The target is a bacterial protein containing a thioredoxin-like fold. Its binding site spans two helical stretches and their adjoining loops, where aromatic and aliphatic side chains lie among acidic ones.

Target sequence: MHSTIVFTDNLQKDAALSKRLNAPILLVVSQEHCPFCDLLKREVLNPMALSGDYRDKVVMREILIDLGESLINFEGKSEDAAEFAHRYDVYLTPTLLFLDPHGNELSKRIVDVNTVELFYFYLTSAIDSAREKMQ

Starting minibinder, 93 residues: SLEKYKNVTYEELEILRKGFSQMLAHLRRMRAEGSEEAYIADLRAEYLRQLAKAVSLLENALASGMVKDKGIQEAIRARARELKQFQKLISAV

A model of the two together, with the target as the first chain:
Amino acid sequence: MHSTIVFTDNLQKDAALSKRLNAPILLVVSQEHCPFCDLLKREVLNPMALSGDYRDKVVMREILIDLGESLINFEGKSEDAAEFAHRYDVYLTPTLLFLDPHGNELSKRIVDVNTVELFYFYLTSAIDSAREKMQ
Amino acid sequence: SLEKYKNVTYEELEILRKGFSQMLAHLRRMRAEGSEEAYIADLRAEYLRQLAKAVSLLENALASGMVKDKGIQEAIRARARELKQFQKLISAV
């Protein structure tokens, strides 16, 4: 089985898991047709998954906003994934949101990385910051 | 793009040091807990790959001429030396 980030269509379930683990949600707002999203998965998310160091310490989920799909939002209501992302002012993919179980942002989102070679380290630092704010 | 080198900051240098320190601690913990040798070896190789990318970035930043602040130049040199020491330590786990 390939250990990668998990797609979600139900953020209310993800929030319940986030509460149980006392762990932030990392939500990757992505697109099916997105070479940089593919690069992020290959160079950053897969190495993090290999490490196992963040197992049960962050709830990592992905949504796709270019397929016309719906999701259950944090309020338990069905919503278009693109409209959900727009409510967070997300217009570029990938965008990485660091959320509590209520959908509030804990850490500064990652949208554009000045130094792409350091993306892994920016991500781990942002996760650690979000985990601190959950305490 | 060479423009990225203008924006190397003390904060970015600290993020690097913390990250590699955590990587070393993680590998040592896995060794102490008796994790499978093949898994330790795979993770060590990946951490060394990430470390090599960071060292190259720092060396390229100095070579580019884009980093003008002498204090930041010296911090980059110090960090590159430290990362190379982490290479030795991680390799030995």
């Amino acid at each position: 089985m390939h250990s990668t980030i998990v797609f979600t269509d139900n953020l209310q379930k993800d929030a319940a898991l986030s509460k149980r683990l006392n762990a932030p949600i990392l939500l990757v707002v992505s697109q099916e047709h997105c070479p940089f999203c593919d690069l992020l998965k290959r160079e950053v998310l897969n190495p993090m998954a290999l490490s196992g160091d963040y197992r049960d310490k962050v709830v990592m989920r992905e949504i796709l906003i270019d397929l016309g799909e719906s999701l259950i939002n944090f309020e338990g209501k069905s919503e278009d994934a693109a409209e959900f992302a727009h409510r967070y002012d997300v217009y570029l993919t990938p965008t990485l949101l660091f959320l509590d179980p209520h959908g509030n942002e804990l850490s500064k989102r990652i949208v554009d990385v000045n130094t792409v070679e350091l993306f892994y380290f920016y991500l781990t630092s942002a996760i650690d910051s979000a985990r601190e704010k959950m305490q | 793009s060479l423009e990225k080198y203008k924006n190397v900051t003390y904060e970015e240098l600290e993020i690097l040091r913390k990250g590699f320190s955590q990587m070393l601690a993680h590998l040592r913990r896995m060794r102490a807990e008796g994790s499978e040798e093949a898994y330790i070896a795979d993770l060590r190789a990946e951490y060394l790959r990430q470390l090599a990318k960071a060292v190259s970035l720092l060396e390229n930043a100095l070579a580019s001429g884009m980093v003008k602040d002498k204090g930041i130049q010296e911090a980059i040199r110090a960090r590159a030396r430290e990362l190379k020491q982490f290479q030795k330590l991680i390799s030995a786990v």

At the start, binder helix 2 lay against target Leu118, Tyr120, Phe121 and Tyr122, while helix 3 reached from target Leu50 and Ser51 to Glu43 and Glu117. All structures and effects below were computed rather than measured, and real binding may differ. Each variant was compared with the working design, the best up to that point.

## Round 1: I15M

I15M was notable for greatly impairing predicted binding. Ile15, on binder helix 2, had rested against target Phe121, Tyr122 and Ser125. The methionine variant could not be placed reliably, so its contacts offered no explanation.

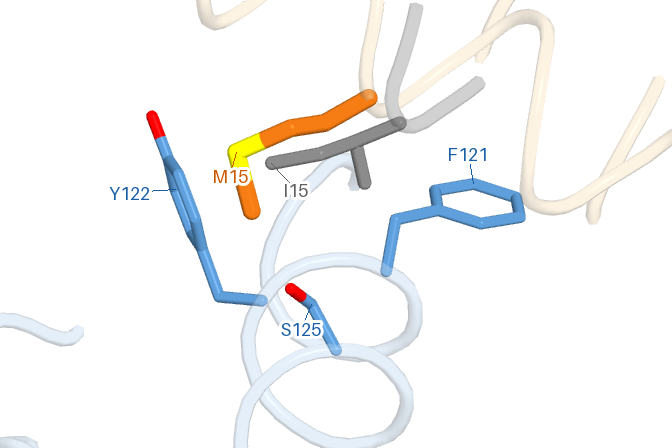
I15M beside target Phe121, Tyr122 and Ser125, with the old side chain gray, the new one orange and target residues blue. In every panel, a dashed line is a polar contact in that particular model; the discussion ignores those that don't recur across predictions.

## Round 2: L16F

If tested, L16F would be expected to fall far behind the working design. Leu16, also on helix 2, had touched target Leu118 and Phe121. No dependable binding arrangement emerged, possibly because the ring was too bulky for that space.

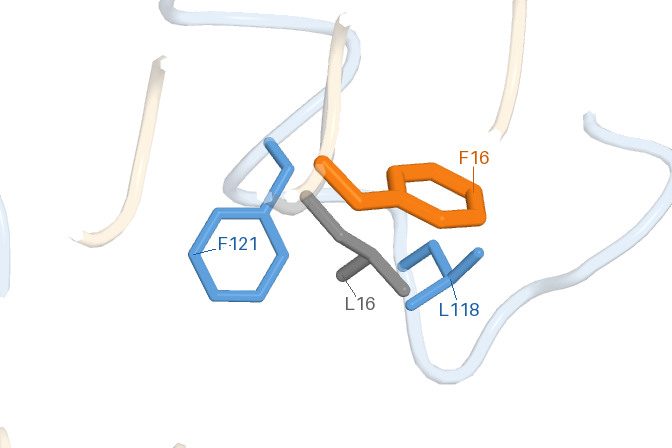
L16F, overlaid on the earlier design's pose, near target Leu118 and Phe121.

## Round 3: E46Y

The E46Y variant was predicted to bind much more strongly and became the working design. On helix 3, Glu46 had touched target Pro47 and Leu50. Tyrosine lay against target Val44, Pro47, Met48 and Tyr120 and hydrogen-bonded to the Val44 backbone. This largely nonpolar patch probably suited a ring better than a carboxylate. Binder Tyr47 and Ala54 also gained contact with target Tyr120 and Phe121, respectively, while some contacts with target Leu50 and Ser51 were lost.

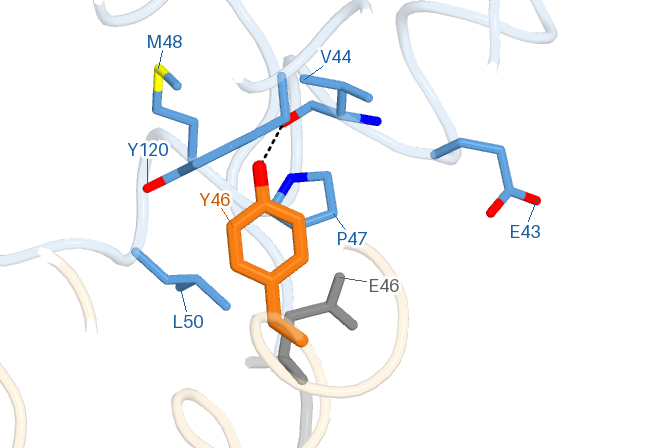
E46Y among target Val44, Pro47, Met48, Leu50 and Tyr120.

## Round 4: E12D

The E12D variant was modelled as associating about as readily as the working design and was not kept. The shorter acid on helix 2 preserved both the hydrogen bond and the packing with target Tyr122.

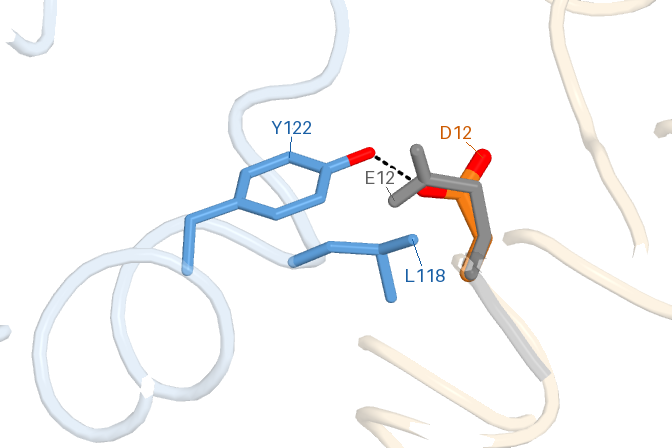
E12D beside target Leu118 and Tyr122.

## Round 5: E12D, R29K, L57F

For E12D, R29K and L57F together, predicted affinity was essentially unchanged, and the working design stood. Binder Asp12 still engaged target Tyr122, and Phe57 on helix 3 met target Thr115, Glu117 and Leu118 as leucine had. Lys29 on helix 2 lost arginine's salt bridge to target Asp53, suggesting that this pairing was dispensable here.

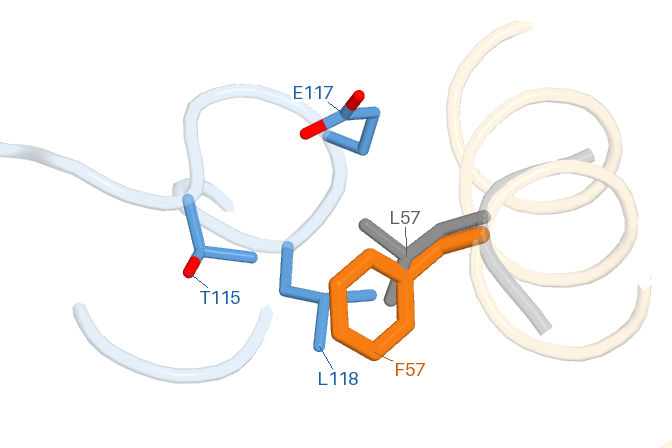
L57F with target Thr115, Glu117 and Leu118.

## Round 6: I15Q, M23W, H26Y

Following I15Q, M23W and H26Y, the binder was expected to hold the target far less tightly. Along helix 2, Ile15 had contacted target Phe121 and Ser125, Met23 had met target Tyr120 and Phe121, and His26 had hydrogen-bonded to target Asp53. The variant had no reliable placement. Crowding by the larger rings was plausible, but no single mutation could be blamed.

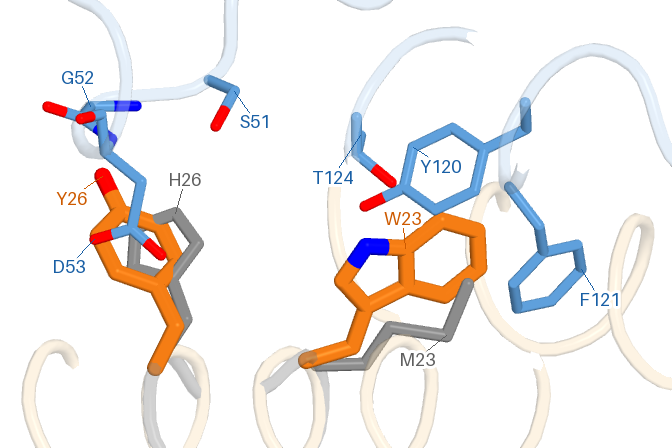
H26Y and M23W, overlaid on the earlier design's pose, near target Asp53, Tyr120 and Phe121.

## Round 7: K4W, L16I, Y47F

K4W, L16I and Y47F were of interest because together they weakened predicted binding. On helix 1, Trp4 traded lysine's salt bridge with target Glu117 for packing against target Thr115 and Leu118 and a hydrogen bond to Tyr122. Binder Ile16 and Phe47 kept their earlier partners, with Phe47 adding target Asp53, but binder Glu12 stopped packing against target Tyr122. The lost charge pair may have outweighed the gains.

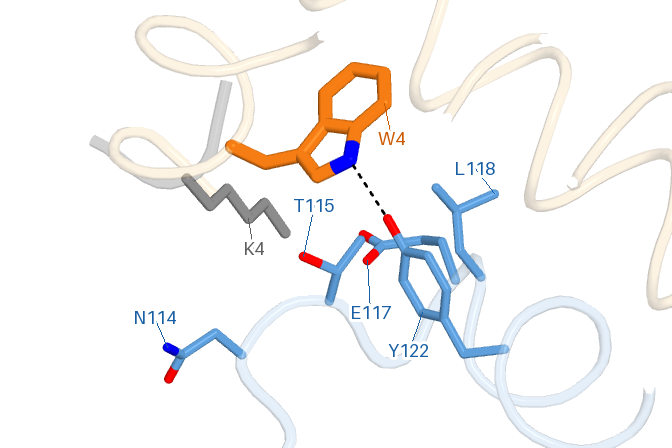
K4W near target Thr115, Glu117, Leu118 and Tyr122.

## Round 8: F20A, L43V, Y46F

In a test, F20A, L43V and Y46F would be expected to come out ahead, and all three entered the working design. Binder Phe46 kept tyrosine's packing without its hydrogen bond, implying that the ring mattered more than the hydroxyl. Val43 on helix 3 reached target Ser51, where leucine had made no stable contact. Position 20 on helix 2 only grazed target Phe121, before and after. Binder Tyr39 regained a hydrogen bond to the target Leu50 backbone, and binder Leu51 met target Phe121. The gain could not be assigned to one mutation.

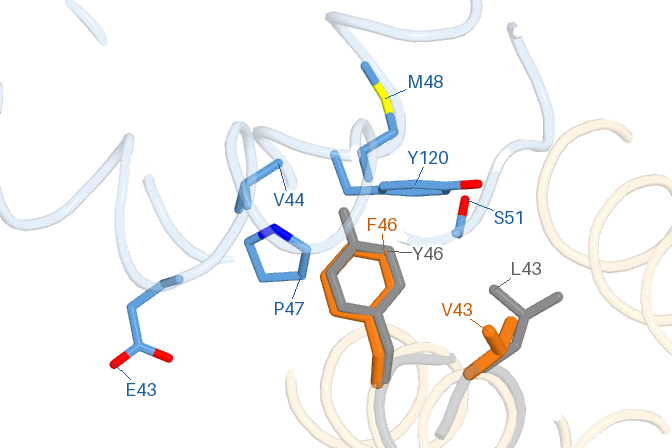
Y46F and L43V with target Val44, Pro47, Met48, Ser51 and Tyr120.

## Round 9: A54G

The A54G variant showed computed binding on par with the working design and was not retained. Ala54 on helix 3 had touched target Phe121, whereas glycine only brushed target Glu117 and Leu118. The methyl group apparently contributed little.

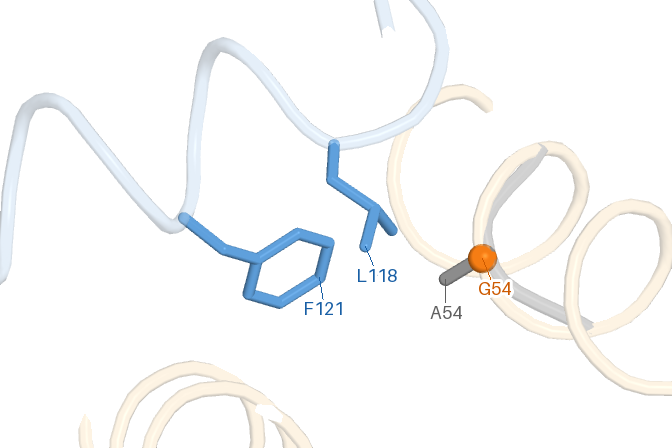
A54G near target Leu118 and Phe121.

## Round 10: Q22M, R29H, Q50R

The variant carrying Q22M, R29H and Q50R was predicted to associate less readily than the working design. On helix 2, Met22 lost the hydrogen bond to target Asp128, and His29 lost the salt bridge to target Asp53. On helix 3, Arg50 stayed against target Tyr120 and replaced a hydrogen bond to the target Glu43 backbone with a salt bridge to its side chain. That new pair seemingly did not offset the polar contacts lost.

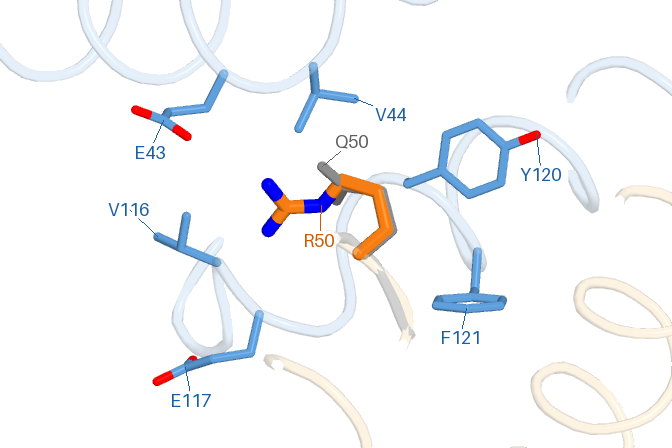
Q50R among target Glu43, Val44, Glu117 and Tyr120.

## Round 11: I15Q

For I15Q alone, computed affinity did not depart appreciably from the working design, which kept isoleucine. Glutamine gave up target Phe121 but hydrogen-bonded to target Ser125, perhaps an even exchange. Binder Lys4 also picked up contact with target Thr115.

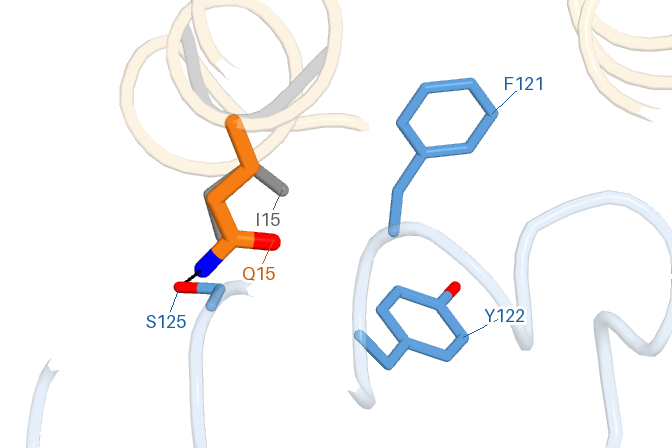
I15Q beside target Phe121, Tyr122 and Ser125.

## Round 12: Q50F, K53Y, A54Y

After Q50F, K53Y and A54Y, the design was predicted to bind far less tightly. Binder Gln50 and Lys53 had made polar contacts with target Glu43, and binder Ala54 had sat against target Phe121. The variant's position on the target was uncertain. Three added rings may have crowded this face of helix 3 while depriving Glu43 of its partners.

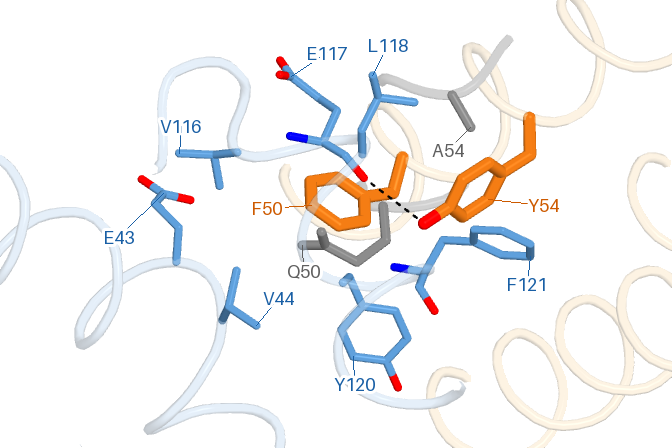
Q50F and A54Y near target Glu43, Glu117, Tyr120 and Phe121.

## Round 13: L16A

L16A was notable for leaving predicted binding about the same, and it was not carried forward. Alanine lost target Leu118 and scarcely reached target Phe121. Binder Glu12 and Ile15 gained contact with target Leu118 and Tyr122, respectively, which may have compensated. Position 16 appeared to tolerate shrinking better than enlargement.

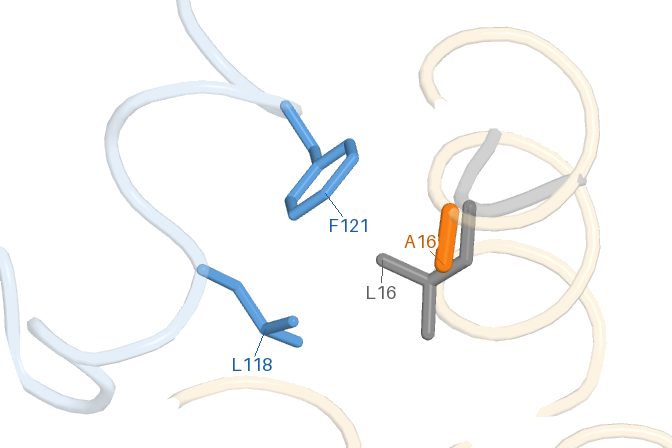
L16A with target Leu118 and Phe121.

## Round 14: E3R, K53R, L57F

If tested, E3R, K53R and L57F would be expected to finish level with the working design, which stayed in place. Position 3 on helix 1 made no lasting target contact with either charge. Binder Arg53 preserved the salt bridge to target Glu43 and the packing against target Glu117, and binder Phe57 again matched leucine's contacts.

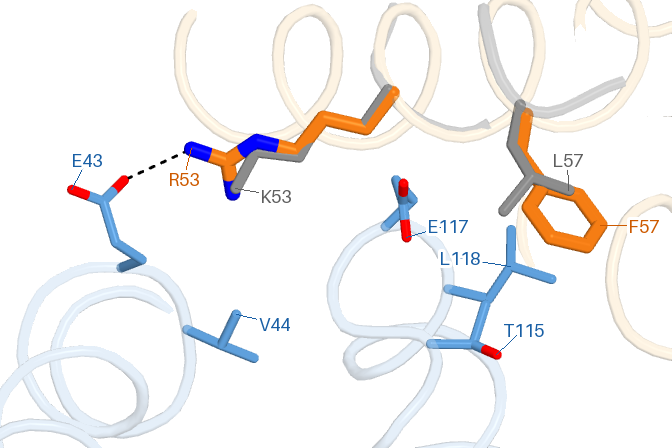
L57F and K53R beside target Glu43, Thr115, Glu117 and Leu118.

## Round 15: Y47L, Q50F, L51D

The Y47L, Q50F and L51D variant showed weaker modelled binding than the working design. On helix 3, Leu47 and Asp51 largely withdrew from target Tyr120 and Phe121, respectively. Binder Phe50 lay against target Glu43, Val44 and Tyr120 but lacked glutamine's hydrogen bond, and binder Phe46 lost target Val44. Despite some new contacts elsewhere, poorer nonpolar cover of the target's rings was a plausible cause.

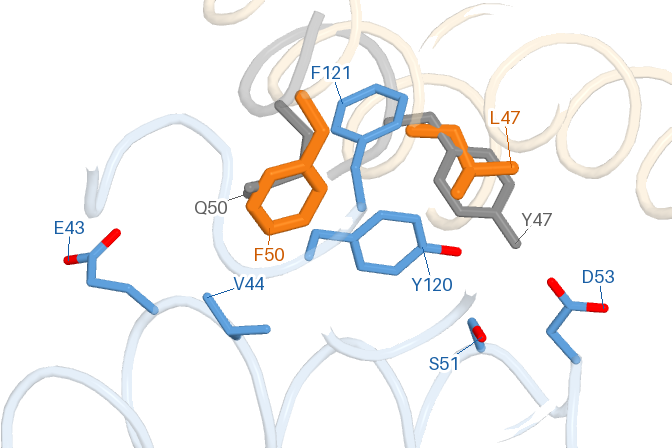
Q50F and Y47L near target Glu43, Val44, Tyr120 and Phe121.

## Round 16: I15V, F46G, L57K

With I15V, F46G and L57K, the binder was predicted to associate far less readily than the working design. Binder Val15 kept isoleucine's contacts, while Lys57 retained only target Leu118. Binder Gly46 left target Val44, Pro47, Met48 and Tyr120 altogether. Losing the ring was the likeliest cause, and glycine can also destabilize a helix, though F46G was not tried alone.

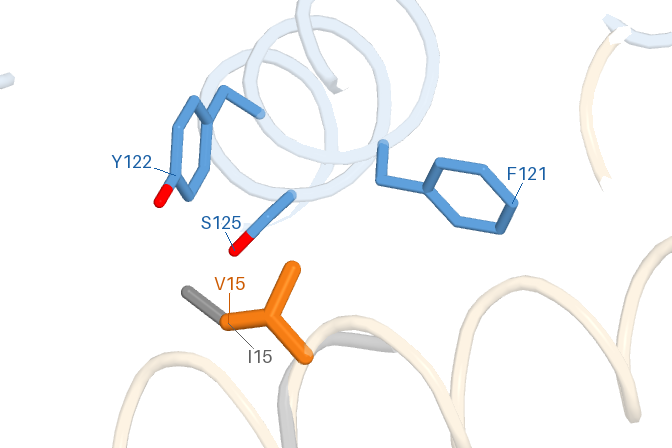
I15V beside target Phe121, Tyr122 and Ser125.

## Overall result and interface preferences

The best design was that of round 8. It differed from the start by F20A, L43V and E46F, had a confidently modelled interface, and was predicted to bind far better.

Final sequence: SLEKYKNVTYEELEILRKGASQMLAHLRRMRAEGSEEAYIADVRAFYLRQLAKAVSLLENALASGMVKDKGIQEAIRARARELKQFQKLISAV

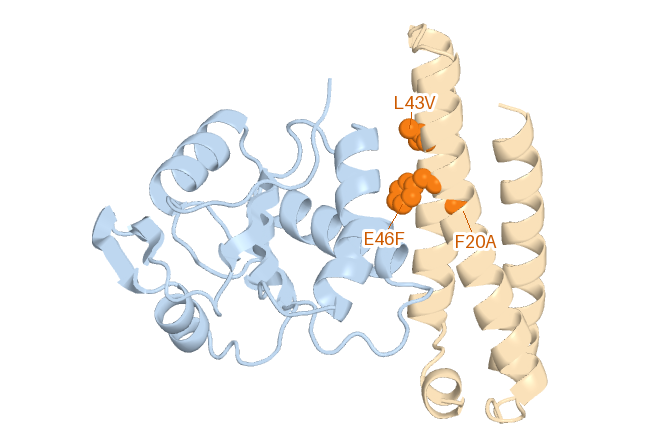
The whole final complex, with the target pale blue, the binder pale orange and side chains that differ from the start as orange spheres.

The predictions favored, most clearly, an aromatic ring at binder position 46 against target Val44, Pro47, Met48 and Tyr120. Both tyrosine and phenylalanine served. Binder Ile15, Leu16, Met23, Tyr47, Leu51, Ala54 and Leu57 formed a largely nonpolar surface over target Leu118, Tyr120 and Phe121. That surface had some latitude, accepting glutamine at 15, alanine at 16, glycine at 54 or phenylalanine at 57.

Around it, the favored designs paired binder Lys4 with target Glu117, binder Gln22 with target Asp128, and binder Gln50 and a basic residue at 53 with target Glu43, although support for these pairings came only from combined mutations. Either acid at binder position 12 suited target Tyr122.

The predictions disfavored methionine at binder position 15 and phenylalanine at 16. They also went against combinations that put large rings at 23 and 26 or at 50, 53 and 54, placed an acid at 51, or removed the ring at 46.